Q: How can a small helical protein cover a site where greasy strand side chains lie among exposed backbone groups and charged loops? The target is a MutT-like domain protein from Leifsonia xyli subsp. xyli, or possibly one domain of it.

Target sequence: MQQIPYVTALITDASGRILLGRHTRDQLWGTIGGALKTEEDPRLGLSREVFEELSIEVEVGRLLNAHCGPLTTTTYESGDVVNVLALVYECSMTDPAAALTLDETEISEANWFTEA

Starting minibinder: MLKLFEQIMPGQKDAEEFVEKVKELIKEFKEGKISEDEAREKFYEILREFHVPIFQANILIYFFERILEKLKSQ

Predicted structure:
């Protein structure tokens, strides 16, 4: 079983809204993130992934959670089993008014959701 | 907070069932019938039962932890 590190951004704004993306692969709403490259710093890797997918810059804040387990295990059609070590960071846009430009190979739609 | 769970889950009926299971779990924790660790384990089991992908699970886990923290401070 291969284990890979994965970084995830919880992007919030000043009003407490959360930015989510609709993932092209399964059309489900979720957070923005991706696998770290070899020897890549988690915070720099997260900034890279967010910019690649949304064309925005974020300030990467505190680590909110790190989790790994059966929930993060995927079996591919090849029979390969991959487990993800997920690192979740709090993030905010450096320019709250920035327009999003989506990488539609990864994200088909983006929207703000309210917590309350 | 559970309304966000409904908004991002696929299918309206699955979302309603998911939220009901989470409400019952929260009730058990609030009443002291299960520990914080047991509540967390049960929440992960619910996520697996509904085949929640990792990108959704990240946000749901975050909010579930916030619910537990709020209840502990009461």
């Amino acid at each position: 079983m291969q284990q890979i590190p994965y970084v995830t951004a919880l992007i919030t704004d000043a009003s407490g809204r959360i930015l989510l993306g609709r993932h092209t692969r399964d059309q489900l709403w979720g957070t923005i993130g991706g696998a770290l490259k070899t020897e890549e710093d988690p915070r720099l890797g997260l900034s890279r992934e967010v910019f690649e997918e949304l064309s925005i810059e974020v300030e990467v804040g505190r680590l909110l959670n790190a989790h790994c387990g059966p929930l993060t295990t995927t079996t591919y059609e090849s029979g390969d089993v991959v487990n993800v070590l997920a690192l979740v960071y709090e993030c905010s846009m450096t320019d709250p008014a920035a327009a999003l430009t989506l990488d539609e190979t990864e994200i088909s739609e983006a929207n703000w959701f309210t917590e309350a | 907070m559970l309304k966000l769970f409904e908004q991002i889950m696929p299918g309206q009926k699955d979302a309603e069932e998911f939220v009901e299971k989470v409400k019952e779990l929260i009730k058990e924790f609030k009443e002291g019938k299960i520990s914080e660790d047991e509540a967390r384990e049960k929440f992960y089991e619910i996520l697996r039962e509904f085949h929640v992908p990792i990108f959704q699970a990240n946000i749901l886990i975050y909010f579930f932890e916030r619910i537990l923290e709020k209840l502990k401070s009461q």

A: It has to bury hydrocarbon while leaving polar groups a partner or access to water. All structures here, and all verdicts on whether binding rises, falls or holds, are computed rather than measured. Mutations are always in the binder, and each design is compared with its parent, the best so far.

Q: Take R to E at position 48 and I to V at position 54. The old residues rest on target L71 and T72, respectively.

A: The prediction is about level, so the parent stays. E48 lies against target P70 and L71, and V54 keeps T72. Packing may matter more than charge at 48.

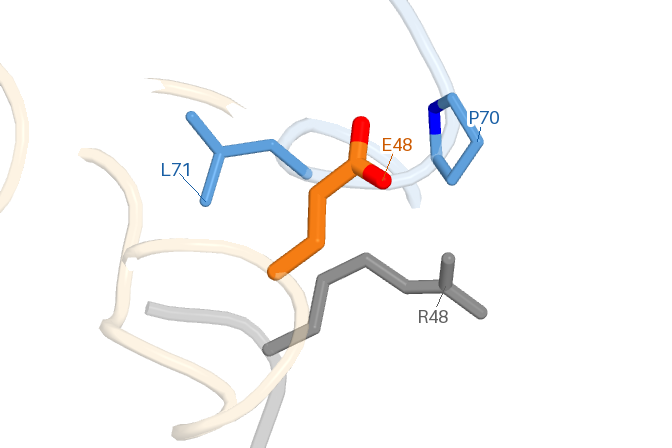
R to E at position 48 beside target P70 and L71, with the old side chain gray, the new orange and target residues blue. Each close-up shows one of several predicted models, with close polar atoms joined by dashes; a bond that most other predictions lack is treated as absent in the text.

Q: What about I to V at position 8, which touches target W29, and I to L at position 54, on target T72?

A: Again the modelled interaction hardly changes, and neither is kept. L54 adds target Y6 and V84, while V8 only grazes L20 and W29, so gain and loss may cancel.

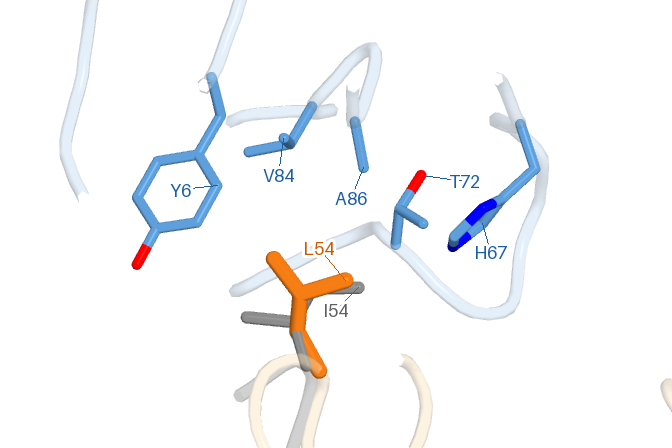
I to L at position 54, with target Y6, T72 and V84.

Q: Next are Q to E at position 7, F to Y at position 55 and N to A at position 58. Q7 touches target F113; F55 meets target Y6, H23 and G30; N58 hydrogen-bonds to target T8 and H67.

A: This design comes out far ahead in the prediction and becomes the parent. Y55 hydrogen-bonds to target D26 and retains its backbone bonds to T31. E7 keeps target F113, A58 touches V88, and binder I54 gains target Y6 and A86. The new hydroxyl and a smaller neighbor may seat the helix better, though their shares are not separated here.

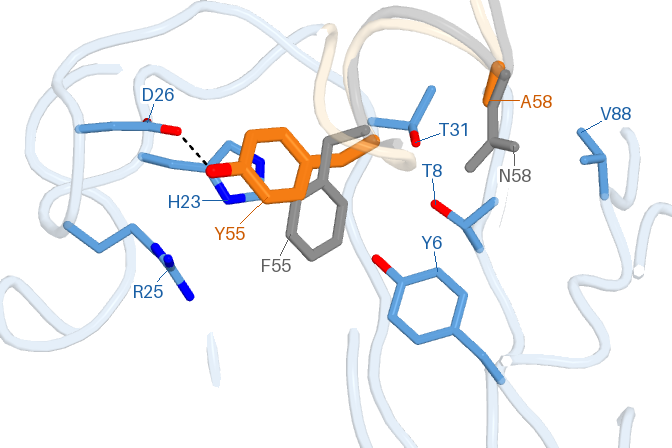
F to Y at position 55 and N to A at position 58, with target T8, D26, T31 and V88.

Q: Now Q to W at position 12, Y to N at position 44, L to Y at position 47 and I to N at position 59. On the target, Q12 grazes L28, Y44 touches H67, L47 meets L71, and I59 covers I18 and L20.

A: It falls far behind in the prediction, with no reliable placement on the target. Polar asparagine on a greasy patch is one plausible cause among four mutations.

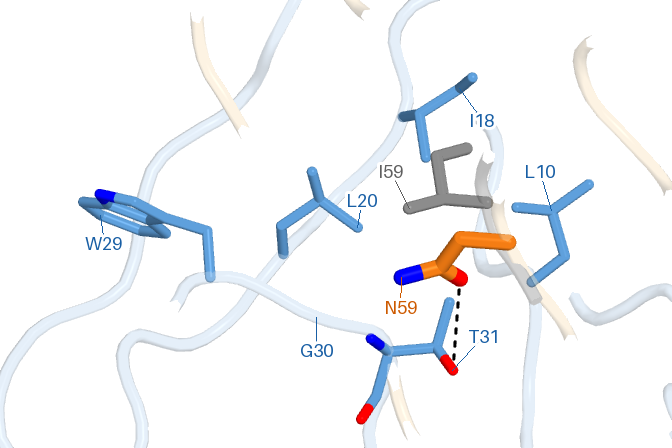
I to N at position 59, with target L10, I18 and L20.

Q: And A to K at position 58, on target V88, with Y to L at position 62, which spans target L10, I18 and L64?

A: The modelled interface deteriorates sharply. K58 hydrogen-bonds to target T8, but L62 reaches only L64, and binder I54 loses target Y6 and A86. Crowding by lysine and the missing ring could both contribute.

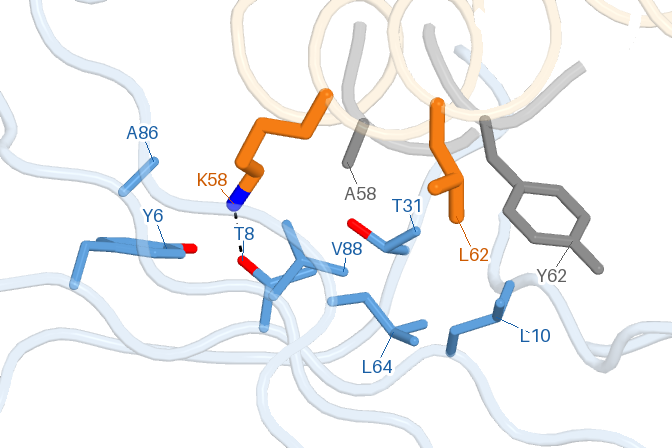
A to K at position 58 and Y to L at position 62, with target T8, L10, L64 and V88.

Q: Consider I to Y at position 8 and Q to F at position 56. I8 sits against target L20 and W29, and Q56 hydrogen-bonds to that tryptophan's backbone.

A: The modelled interaction gets much weaker, and no dependable bound structure emerges. Two added rings may overfill the space around target W29.

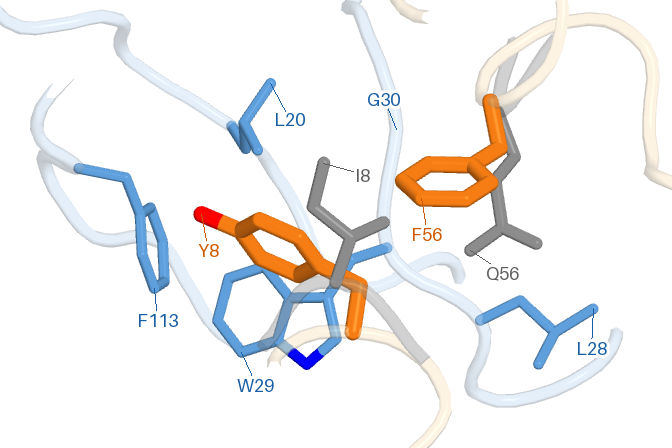
I to Y at position 8 and Q to F at position 56, with target L20, L28 and W29.

Q: What of L to Q at position 47, I to R at position 54, Y to F at position 55 and F to Y at position 63? Their target contacts include L71, T72, D26 and E115, respectively.

A: That design lands far behind in the prediction, its position uncertain. Arginine may fit poorly where isoleucine packs, but no single mutation can be blamed.

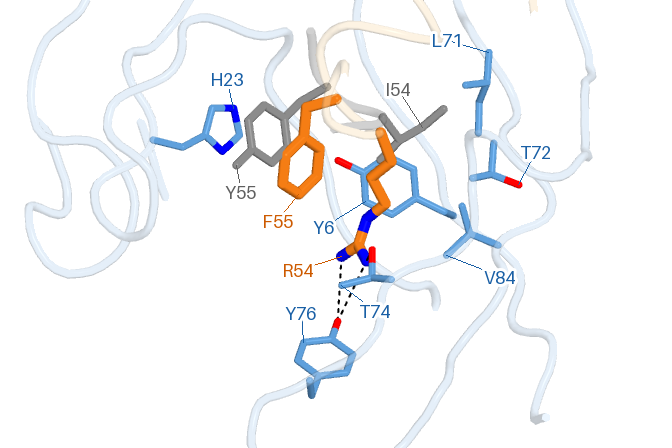
Y to F at position 55 and I to R at position 54, with target Y6, H23 and T72.

Q: Then L to I at position 47, Y to Q at position 55 and Q to L at position 56? L47 touches target L71; the others hydrogen-bond to target D26 and W29.

A: The modelled interface deteriorates greatly. I47 keeps target L71 and Q55 retains the backbone bonds to T31, but both side-chain hydrogen bonds vanish. Losing the tyrosine probably contributes.

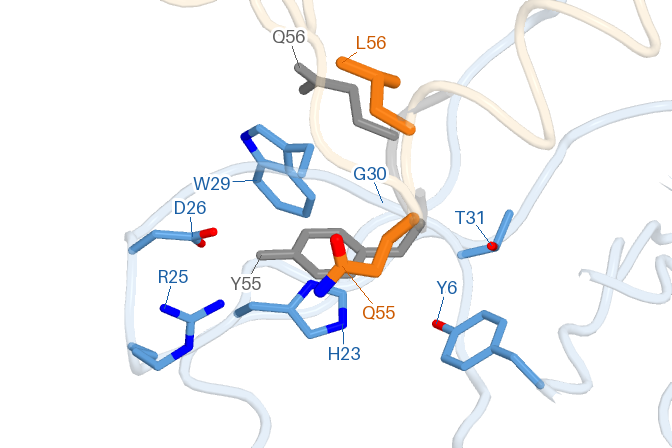
Y to Q at position 55 and Q to L at position 56, with target D26, W29 and T31.

Q: How about Y to L at position 44, Y to H at position 55 and Q to Y at position 56? The old side chains engage target H67, D26 and W29, respectively.

A: A much weaker modelled interaction results, without a trustworthy arrangement to inspect. Histidine may fall short of target D26, or a ring may be awkward at 56.

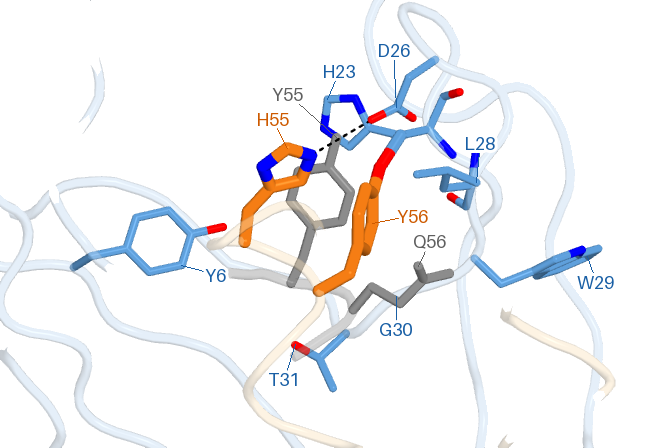
Y to H at position 55 and Q to Y at position 56, with target H23, D26 and W29.

Q: Take Y to F at position 55, where the hydroxyl bonds to target D26, and K to Q at position 70, which just brushes target E115.

A: It comes out behind in the prediction. F55 packs widely, including against target Y6, T8 and G33, but lacks the D26 bond; Q70 has no stable contact. Since K70 is peripheral, the lost hydroxyl is the likelier cause.

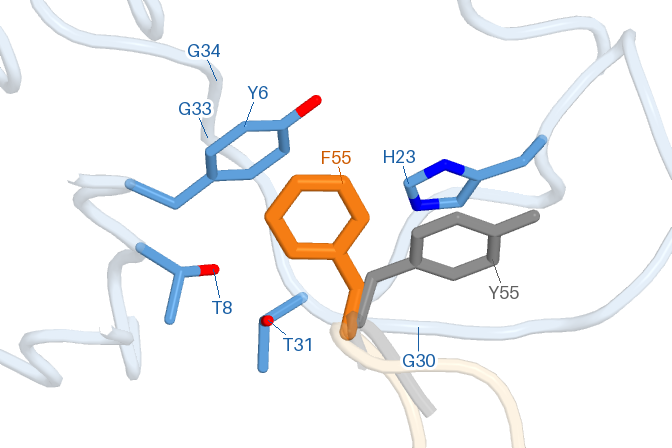
Y to F at position 55, with target Y6, T8, H23 and G33.

Q: Next come Q to M at position 56 and Y to H at position 62. Q56 bonds to the backbone of target W29, and Y62 covers target L10, I18 and L64.

A: The modelled interface improves, making this the parent. M56 and binder P10 now lie against target L28, while H62 keeps only L10. Flexible, nonpolar methionine may more than repay the lost hydrogen bond.

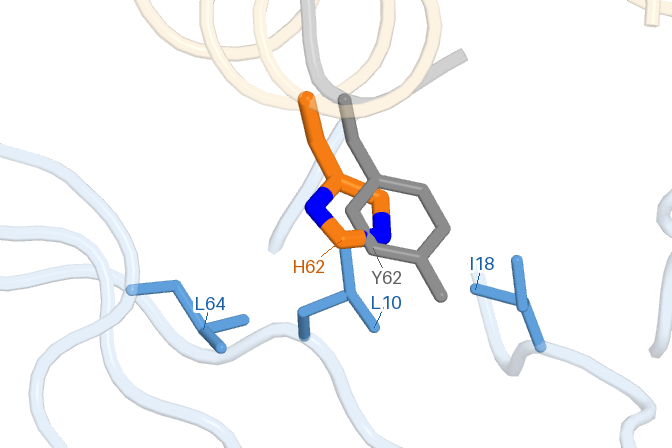
Y to H at position 62, with target L10, I18 and L64.

Q: What about R to Q at position 48, on target P70 and L71, plus P to E at position 53, on target L28?

A: This drops far behind in the prediction. Q48 keeps both contacts. E53 forms a salt bridge with target R25, but leaves L28 and sits near negatively charged D26. Repulsion and the loss of proline's rigidity may disturb binder Y55, which stops packing against that aspartate.

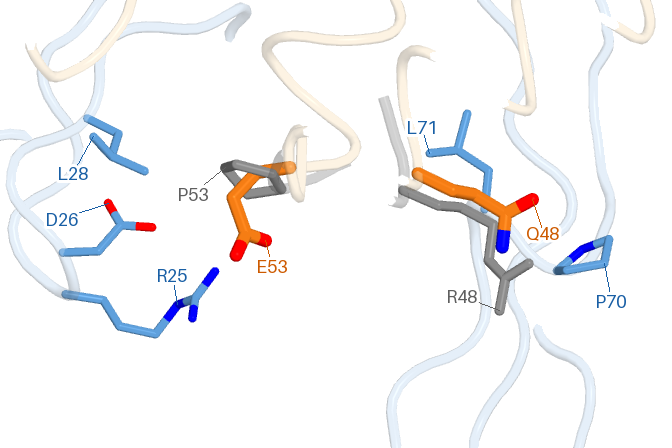
R to Q at position 48 and P to E at position 53, with target R25, D26, L28 and L71.

Q: And D to N at position 14, which has no lasting target contact, with H to Y at position 62, on target L10?

A: The prediction is essentially unchanged, and the parent stays, although Y62 adds target L64. Either ring seems acceptable, which points to M56 as the source of the earlier gain.

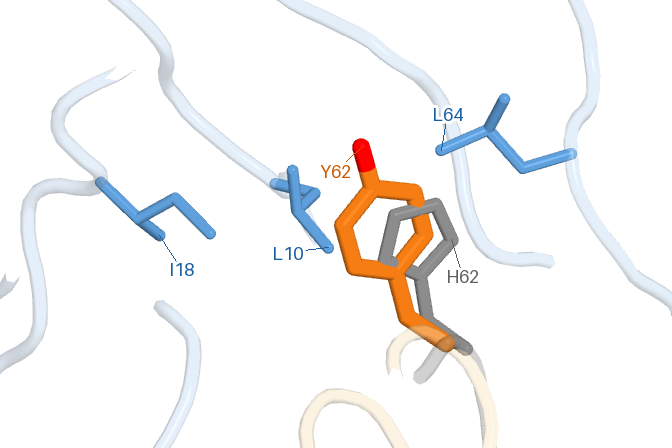
H to Y at position 62, with target L10, I18 and L64.

Q: Consider R to Q at position 48 and M to K at position 56. R48 leans on target P70 and L71, and M56 on L28.

A: The modelled interaction gets far weaker, and the binder finds no convincing placement. Charge beside target L28 may be costly, though Q48, present in another losing design, could share the blame.

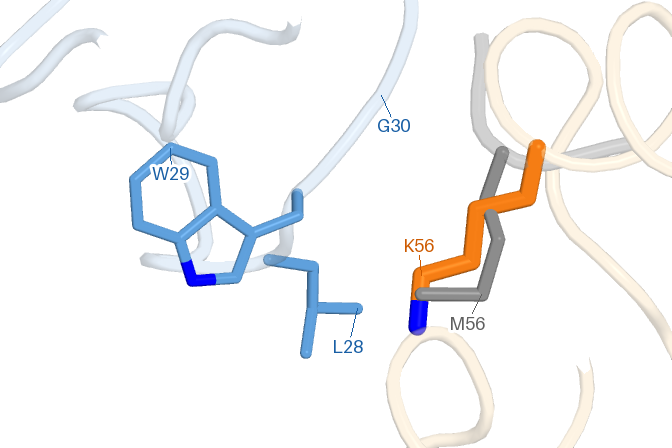
M to K at position 56, with target L28, W29 and G30.

Q: Now Y to F at position 44, R to H at position 48 and P to K at position 53. On the target, Y44 touches L71, R48 both P70 and L71, and P53 touches L28.

A: There is a large deterioration in the modelled interface. All three replacements merely skim the target, and binder Y55 again loses its packing against target D26. Loosening at both target loops probably outweighs a new backbone bond from binder M1 to target A116.

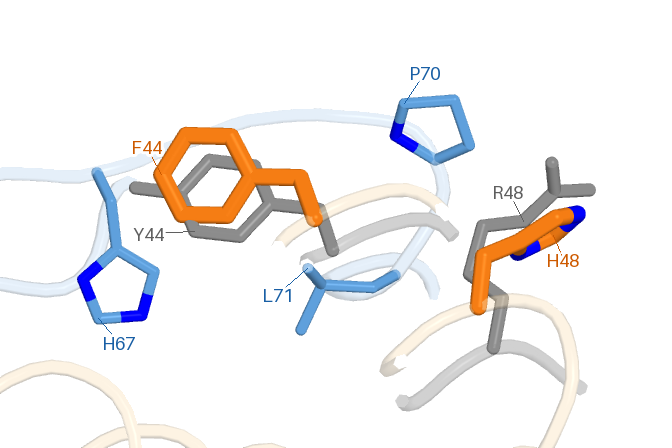
R to H at position 48 and Y to F at position 44, with target H67, P70 and L71.

Q: What of L to D at position 47 and R to H at position 48? Both old residues touch target L71, and R48 also reaches P70.

A: The design comes out far behind in the prediction. D47 makes no consistent contact, and H48 retains only target L71. Short, charged aspartate is presumably a poor cover for that leucine.

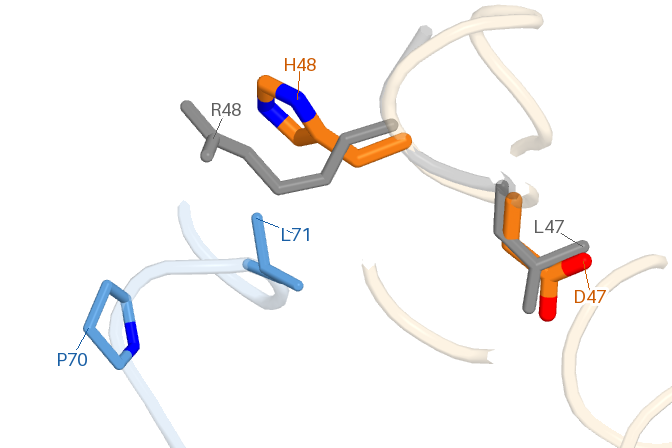
R to H at position 48 and L to D at position 47, with target P70 and L71.

Q: Take L to F at position 4, I to V at position 59, H to Y at position 62 and F to R at position 63. On the target, L4 touches F113, I59 meets L10 and I18, H62 meets L10, and F63 lies against I18 and E115.

A: The modelled interaction gets stronger, and all four are kept. R63 forms a salt bridge with target E115 and hydrogen-bonds to its backbone. F4 keeps target F113, V59 adds L20, and Y62 adds I18 and L64. Charge pairing is an appealing explanation, but it is not isolated.

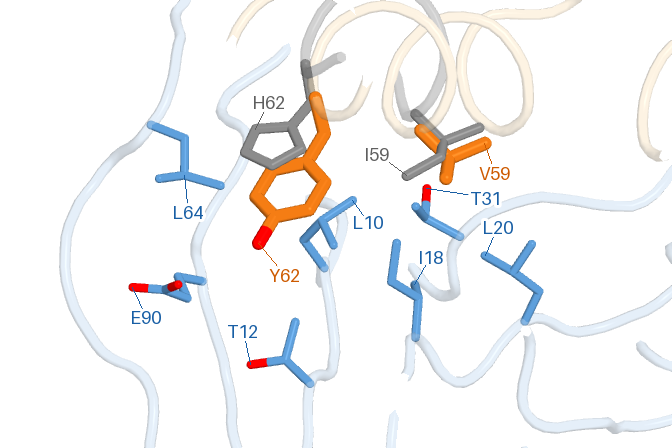
I to V at position 59 and H to Y at position 62, with target L10, I18, L20 and L64.

Q: Which design is best overall?

A: That last one, far ahead of the start in the prediction and with a confidently modelled interface: MLKFFEEIMPGQKDAEEFVEKVKELIKEFKEGKISEDEAREKFYEILREFHVPIYMAAVLIYRFERILEKLKSQ

It differs from the start at F4, E7, Y55, M56, A58, V59 and R63.

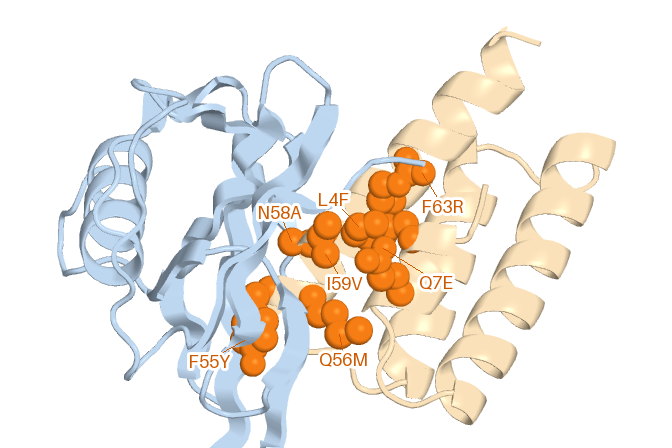
The final complex, with the target pale blue, the binder pale orange and side chains that differ from the start as orange spheres.

Q: What does this target want from a binder?

A: The predictions favor an interface carried by the binder's fourth helix. Tyrosine at 55 has the clearest support, bonding to target D26 through its hydroxyl and T31 through its backbone. Around it, the favored set is an aliphatic residue at 54, methionine at 56 for target L28, and a small residue at 58. Nonpolar 59 and a ring at 62 cover the patch around target L10, while arginines at 63 and 66 pair with target E115. At the edges, binder F4 and I8 cover target F113, and binder Y44, L47 and R48 surround target L71.

The predictions also favor keeping proline at 53 and avoiding polar replacements at 47 and 59, rings or lysine at 56, and long charged side chains at 54 and 58. These warnings come from combined mutations, so each remains an inference.